A methionine on one of the target's helices sits at the heart of this binding site, with a leucine and a phenylalanine close by and charged residues farther out. The target is a protein adenylyltransferase, possibly just one domain of it, and the binder is a nanobody. Every structure and outcome here is a computed prediction, and real binding may differ.

Target sequence: MESKEEIICALKQQMPYLHQKYGVDKLALFGSFAKGNASRESDVDLVVEFNKTPGLRFMELAQHIEKTLGKKVDLLTPEGVRHIRVPKSRENIKKQMQYV

Starting nanobody: QVQLQESGGGLVQPGGSLRLSCAASGRTSGILAASWFRQAPGKEREFVATAILRDGSTFYADSVQGRFTVSRDNAKNTVYLQMNSLKPEDTAVYYCAILVRQSGFPSEEYWGQGTQVTVSS

Here is the predicted structure of the unmutated complex.
Amino acid sequence: MESKEEIICALKQQMPYLHQKYGVDKLALFGSFAKGNASRESDVDLVVEFNKTPGLRFMELAQHIEKTLGKKVDLLTPEGVRHIRVPKSRENIKKQMQYV
Amino acid sequence: QVQLQESGGGLVQPGGSLRLSCAASGRTSGILAASWFRQAPGKEREFVATAILRDGSTFYADSVQGRFTVSRDNAKNTVYLQMNSLKPEDTAVYYCAILVRQSGFPSEEYWGQGTQVTVSS
Repeated sequence: MESKEEIICALKQQMPYLHQKYGVDKLALFGSFAKGNASRESDVDLVVEFNKTPGLRFMELAQHIEKTLGKKVDLLTPEGVRHIRVPKSRENIKKQMQYV
Repeated sequence: QVQLQESGGGLVQPGGSLRLSCAASGRTSGILAASWFRQAPGKEREFVATAILRDGSTFYADSVQGRFTVSRDNAKNTVYLQMNSLKPEDTAVYYCAILVRQSGFPSEEYWGQGTQVTVSS
């Protein structure tokens, strides 16, 4: 999976399952794939909003998305984004976010 | 390869406190999340707490919310579970687990051997 459009399409297809099984409310792409400058080795950066504490399923969620995309995945939460100490980095993430 | 060692379990009276430690050794770069689970005799393993290491977010099971706190010491590659206001229902073997980014995919889980916590008068 090589493009933003392919990643978003794959994630959209998964959203009902992610919602039902893992409590995912919203999912947004950011980083190199969202900017359109990803390489083959780039991680897929996601912000995940939950409607319920993921618990045991957080690790399963991360592994599931990685298997779906065939790429390494970094997960943040909205609270995690708010706690990023460098304001420019925090602002860039918010500008880059593309909801699935 | 990562190895996990839990410690800090033991016998404690109701209302007491314990601090569990999970020390990671080996390749400790690339850890994405650390979690605590527990298993009481005859029951399924249940979730206790998770820390997402990249962003510092924490999540707790409803049964421990407000009583348990997960934290870490980056200098020691150690994750902690502070357990306060302990109840007999908290009696279990407590396990530490981590999710580690690998060169391939998916990321891999590693589990410790467990440490016994017993809460009784």

Numbering runs sequentially along each chain, not by an antibody scheme. The methionine is the target's Met59, initially covered by Ala97, Leu99 and Glu109 of the binder's CDR3 loop. The binder's Ala33 (CDR1) and Ile52 (CDR2) rest against the target's Phe58, and its framework Phe37 meets Leu56. Arg54 in CDR2 forms salt bridges with the target's Asp45 and Asp74. Each step modifies the best design so far.

The first step is F105Y, in CDR3, and predicted binding stays about level. Phe105 lies against the target's Gly70, and tyrosine also reaches Glu66 and Lys67. Its added hydroxyl brings no evident advantage, and the starting design stays.

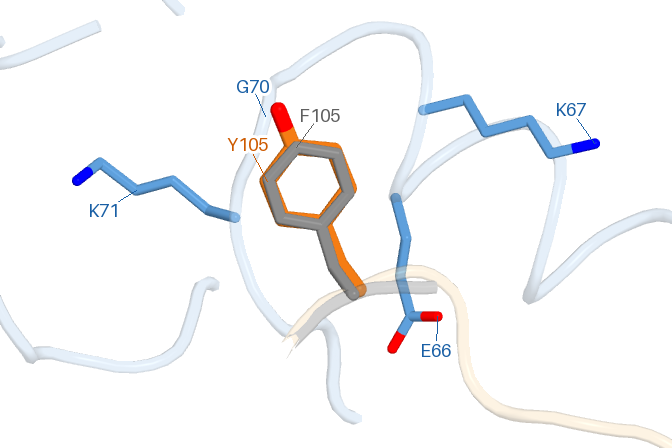
F105Y beside the target's Glu66, Lys67, Gly70 and Lys71, with the old side chain gray, the new one orange and target residues blue. Dashes in these pictures mark polar contacts in a single prediction; a bond that most other predictions lack is treated as absent in the text.

The predicted outcome of F105Y+P106L+E109I, all in CDR3, is a gain in binding. Tyr105 now spreads over the target's Glu66, Gly70, Lys71 and Lys72. Leu106 keeps proline's contact with Lys67 but leaves Gln63, while Ile109 touches Gln63 as well as Met59. The binder's Gln102 and Ser103 lose their backbone hydrogen bonds to the target's Lys72. Replacing a charge beside methionine with hydrocarbon plausibly helps, though this step cannot assign the credit. All three substitutions carry forward.

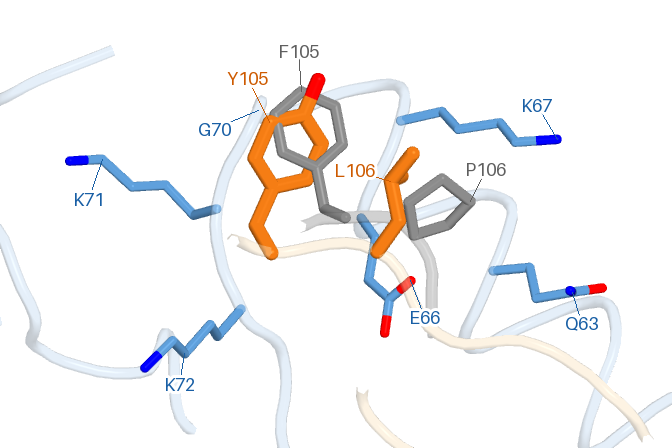
F105Y and P106L near the target's Gln63, Glu66, Lys67 and Gly70 to Lys72.

The S107V change badly hurts predicted binding. Ser107 in CDR3 hydrogen-bonds through its backbone to the target's Gln63 and Glu66, and through its side chain to Glu66. With valine, no reliable bound arrangement emerges. Losing the hydroxyl and adding a branch may both disturb this close polar fit, so serine stays.

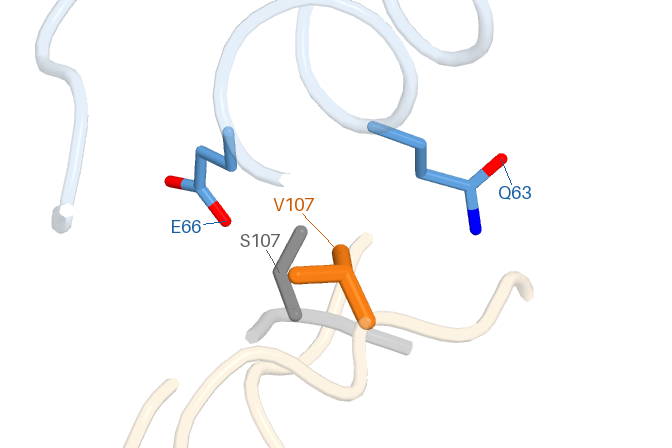
S107V with the target's Gln63 and Glu66.

Against the best design so far, D55N+I98L+R101L+Y105I likely loses heavily on binding. The complex cannot be modelled with confidence, so only the old contacts are known. Asp55 in CDR2 hydrogen-bonds to the backbone of the target's Thr77. In CDR3, Ile98 grazes Met59, Arg101 bonds to the backbone of Val73, and Tyr105 covers the patch around Gly70. Leucine cannot supply arginine's side-chain hydrogen bonds, but any of these substitutions could be responsible. The set is dropped.

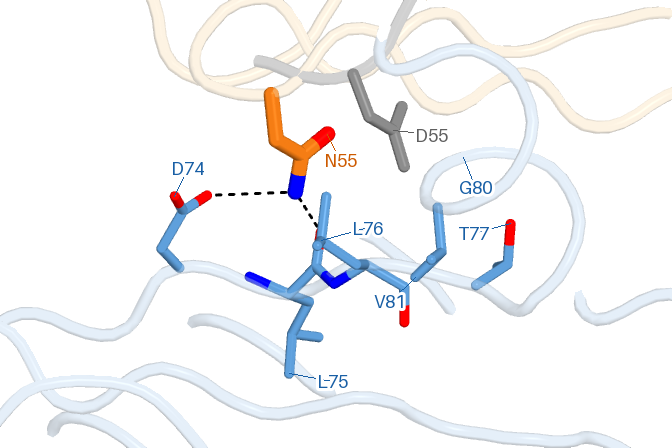
D55N beside the target's Asp74 to Thr77, Gly80 and Val81.

For S35L+I52L+L99Y, the direction of predicted binding is sharply downward. Again there is no dependable docked structure. Beforehand, Ser35 in CDR1 skims the target's Met59, Leu99 presses against it, and Ile52 rests on Phe58. Enlarging two side chains beside the same methionine may overcrowd it. None of these is kept.

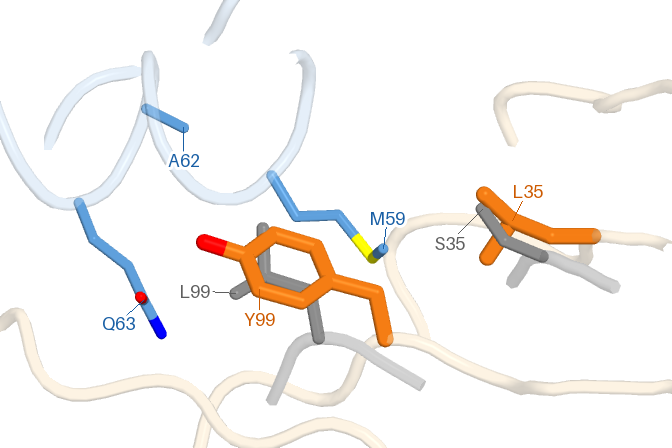
L99Y and S35L around the target's Met59, Ala62 and Gln63.

The outcome of S29F+G30S+V100A+Q102G is an expected gain in binding. None of these positions, the first pair in CDR1 and the second in CDR3, touches the target consistently before or after. The binder's Leu106 does pick up the target's Glu66. A shift in loop shape is possible, but the contacts do little to explain the result. All four carry forward.

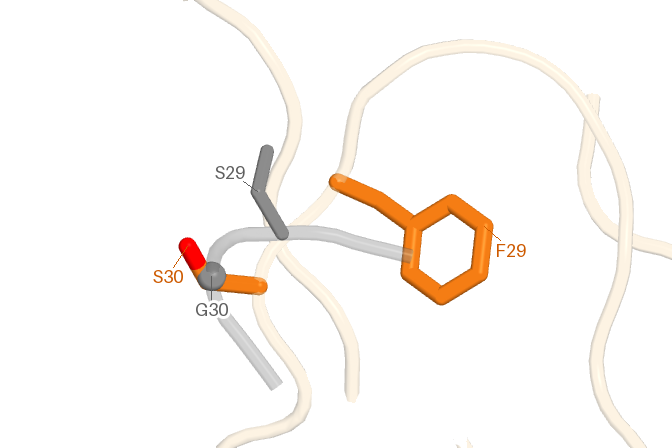
S29F and G30S, with no target residue close enough to be drawn.

The L99Y change, now on its own, greatly weakens predicted binding. Leucine sits on the target's Met59. Tyrosine keeps that contact, adds Ala62 and Gln63, and hydrogen-bonds to the Gln63 backbone. Elsewhere, though, the binder's Tyr105 loses the target's Glu66 and Lys71, and its Arg101 ends up near the like-charged Lys72. The larger ring seems to win local contacts by displacing the rest of CDR3, which may also have contributed to the earlier loss with L99Y. Leucine stays.

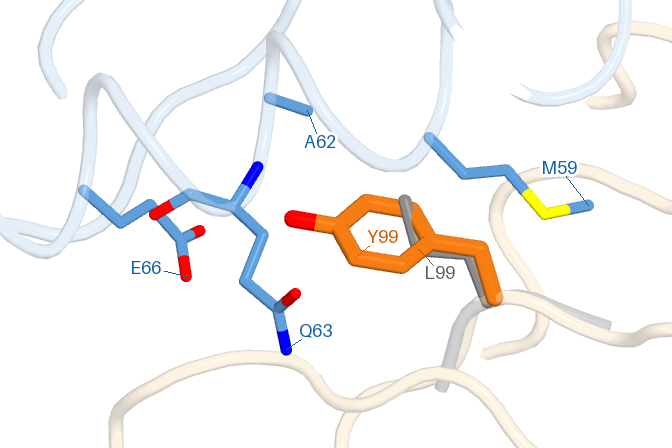
L99Y with the target's Met59, Ala62, Gln63 and Glu66.

Compared with the best design so far, Y105P likely loses on binding. Tyrosine lies across the target's Glu66, Gly70, Lys71 and Lys72, whereas proline leaves Gly70 and only brushes the others. Since phenylalanine and tyrosine fared alike, a broad aromatic ring probably matters more here than the hydroxyl. Tyr105 remains.

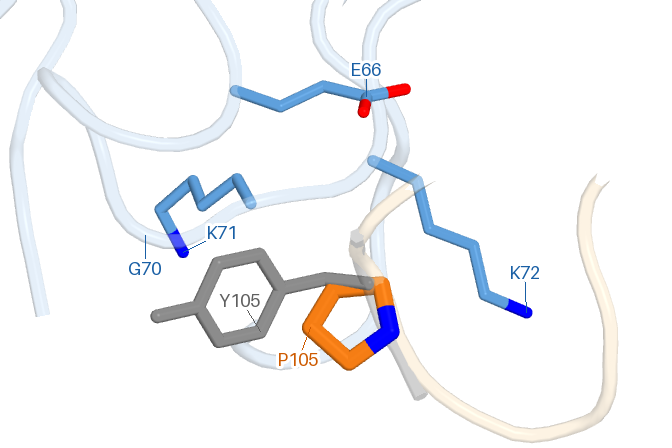
Y105P with the target's Glu66, Gly70, Lys71 and Lys72.

With I109F, predicted binding moves steeply downward. Ile109 at this point touches the target's Leu56, Met59 and Gln63. Phenylalanine trades Leu56 for Glu60, and the binder's framework Trp111 loses Leu56 too. New contacts elsewhere, including a hydrogen bond from the binder's Ser57 to the target's Thr77, do not compensate. The ring may be too bulky for this spot, and it is rejected.

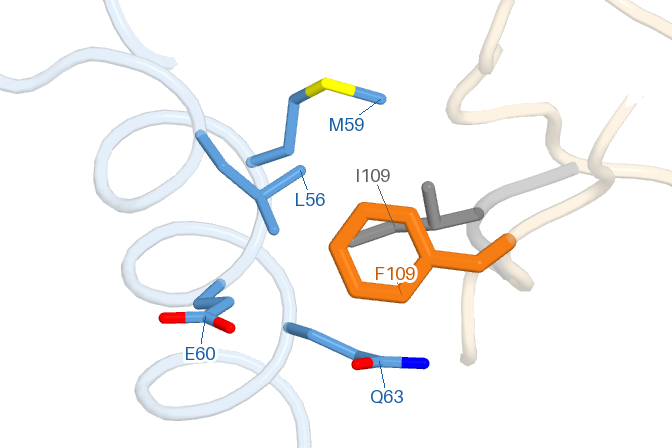
I109F among the target's Leu56, Met59, Glu60 and Gln63.

The predicted outcome of I109H is a large loss of binding. Histidine touches the target's Met59 and Glu60 and hydrogen-bonds to the Met59 backbone, but gives up isoleucine's contacts with Leu56 and Gln63. A polar ring appears to suit this greasy surface poorly, even with a hydrogen bond on offer. It is not kept.

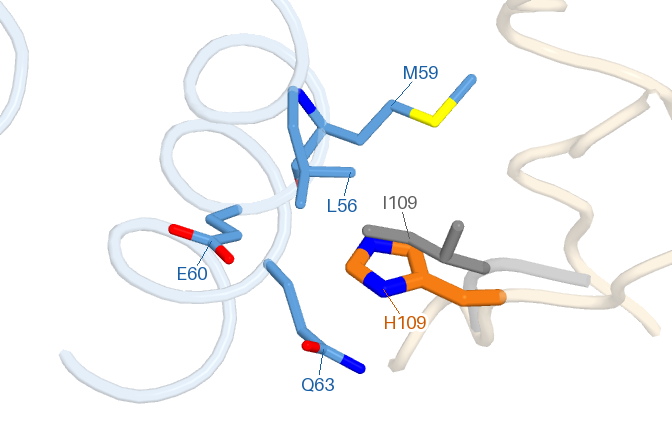
I109H among the target's Leu56, Met59, Glu60 and Gln63.

The I109T change hurts predicted binding, though less than either ring. Threonine is branched like isoleucine but shorter and more polar, and it holds only the target's Met59, while the binder's Leu99 picks up Gln63. Together, these variants suggest that position 109 needs a nonpolar side chain with enough reach and no bulky ring. Isoleucine stays.

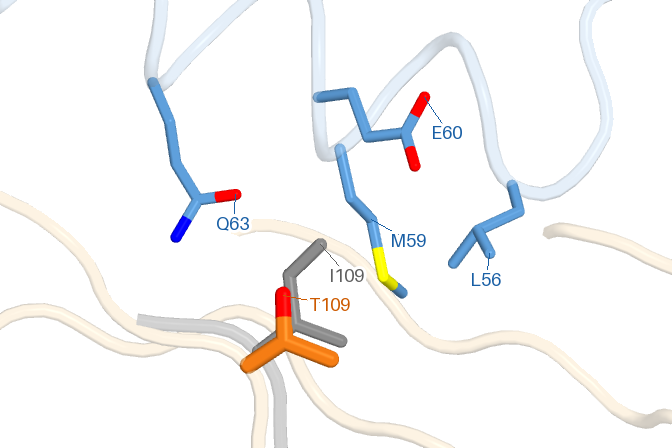
I109T among the target's Leu56, Met59, Glu60 and Gln63.

Against the best design so far, S57E+F59L+R101E+L106Q likely binds far less well. No trustworthy complex is predicted. In the parent design, Ser57 and Phe59 of CDR2 lie by the target's Thr77, Leu106 rests on Glu66 and Lys67, and Arg101 now forms a salt bridge with Glu66. Reversing that charge could turn attraction into repulsion, but its effect cannot be separated from the others. The set is discarded.

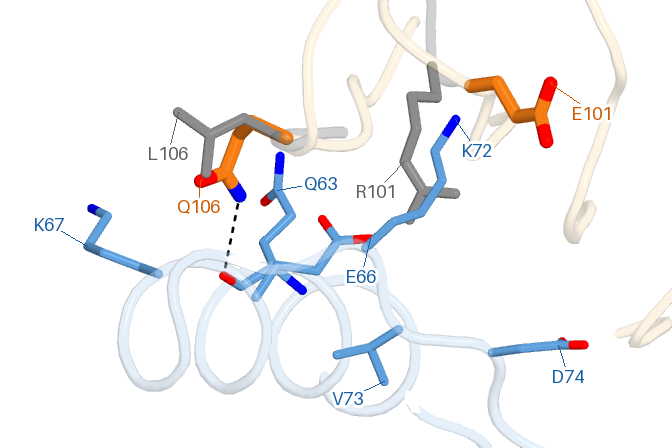
L106Q and R101E near the target's Gln63, Glu66, Lys67 and Lys72 to Asp74.

For L53W, in CDR2, the predicted direction of binding is upward. Neither leucine nor tryptophan makes lasting contact with the target, but other binder residues shift. Arg54 gains the target's Phe30, Phe59 moves from Thr77 to Thr53 and Phe58, and Leu106 lets go of Glu66. Tryptophan may act indirectly by repositioning CDR2, and it carries forward.

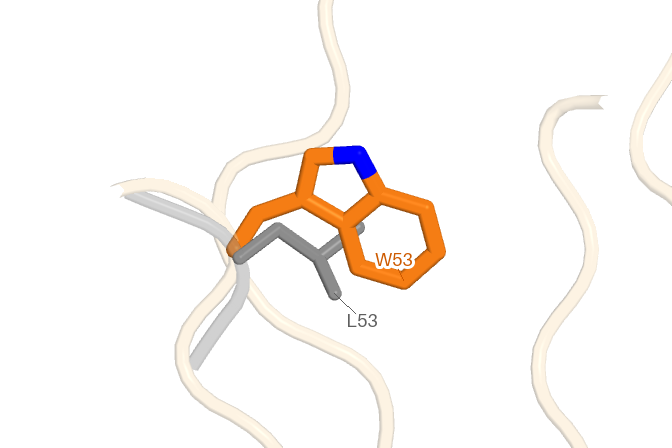
L53W, with no target residue close enough to be drawn.

The outcome of S57G is a gain in modelled binding. Serine only grazes the target's Thr77 and Gly80, and glycine is just as loosely engaged with Glu79 and Gly80. The nearby binder residue Asp55, however, gains a hydrogen bond to the backbone of the target's Val81 and a contact with Ile84. Glycine's small size and flexible backbone may let CDR2 settle closer. It is kept.

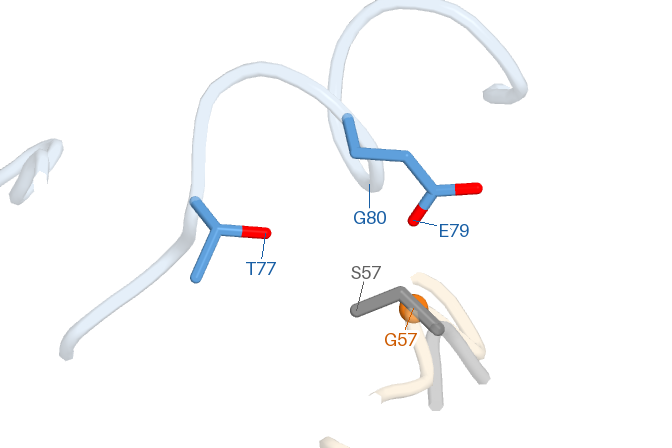
S57G beside the target's Thr77, Glu79 and Gly80.

The L32W+L106G+S107A change is expected to hurt binding severely. Leu32 in CDR1 hardly reaches the target, while tryptophan presses on its Ala62, Glu66 and Val73 to Leu75. Gly106 replaces a glancing contact with a backbone hydrogen bond to Glu66. Ala107 keeps serine's backbone bonds but loses the side-chain bond to Glu66. In CDR2, Ile52, Arg54 and Asp55 lose their holds on the target's Leu76, Phe30 and Val81, respectively. Tryptophan may wedge that loop away, or the missing hydroxyl may be costly. None carries forward.

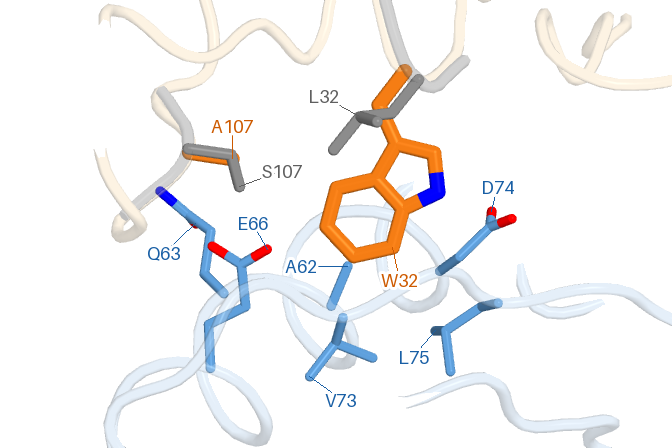
L32W and S107A near the target's Ala62, Gln63, Glu66 and Val73 to Leu75.

Set against the best design so far, A33K+S35G+L106M+S107L likely loses by a wide margin on binding. No convincing bound structure appears. The substitutions put a long, charged lysine where Ala33 meets the target's Phe58, and again remove the Ser107 hydroxyl that bonds to Glu66. Either could be damaging, while the replaced Ser35 and Leu106 make only faint contact. All four are dropped.

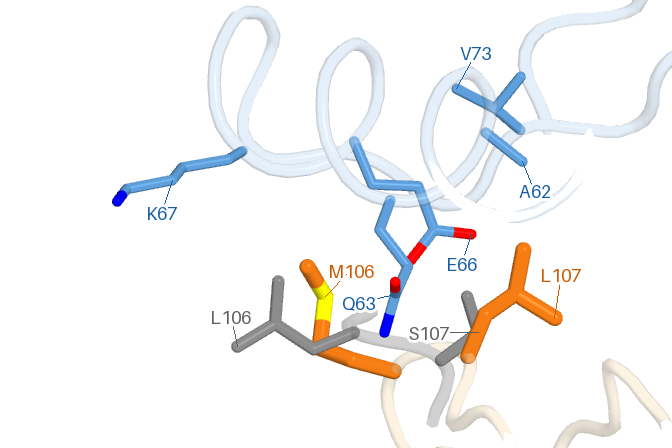
S107L and L106M near the target's Ala62, Gln63, Glu66, Lys67 and Val73.

The best design overall carries S29F+G30S+L53W+S57G+V100A+Q102G+F105Y+P106L+E109I. It is predicted to bind far better than the starting nanobody, and its interface is modelled with confidence.

Final nanobody: QVQLQESGGGLVQPGGSLRLSCAASGRTFSILAASWFRQAPGKEREFVATAIWRDGGTFYADSVQGRFTVSRDNAKNTVYLQMNSLKPEDTAVYYCAILARGSGYLSEIYWGQGTQVTVSS

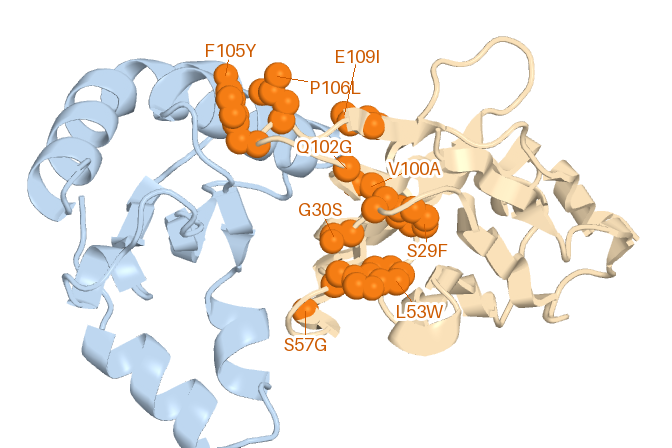
The final complex, with the target pale blue, the binder pale orange and the side chains that differ from the start as orange spheres.

For this target, the predictions favor medium-sized aliphatic side chains over Met59 and Gln63, supplied by the binder's Leu99 and Ile109. Rings fare badly at both positions, and threonine falls short at 109. Around the target's Glu66, they favor a small hydrogen-bonding serine at binder position 107 and an aromatic ring at 105 that can lie across Gly70 and the neighboring lysines. Valine at 107 and proline at 105 are best avoided.

The favored design also retains the binder's Arg101 against the target's Glu66, Arg54 against Asp45 and Asp74, and a nonpolar cover of Ala33, Ile52 and Phe59 over Phe58, although none of these is tested alone. In CDR2, tryptophan at 53 and glycine at 57 improve predicted binding, apparently by helping their neighbors fit. Above all, the predictions discourage added bulk that gains contacts in one place while loosening them across the rest of the interface.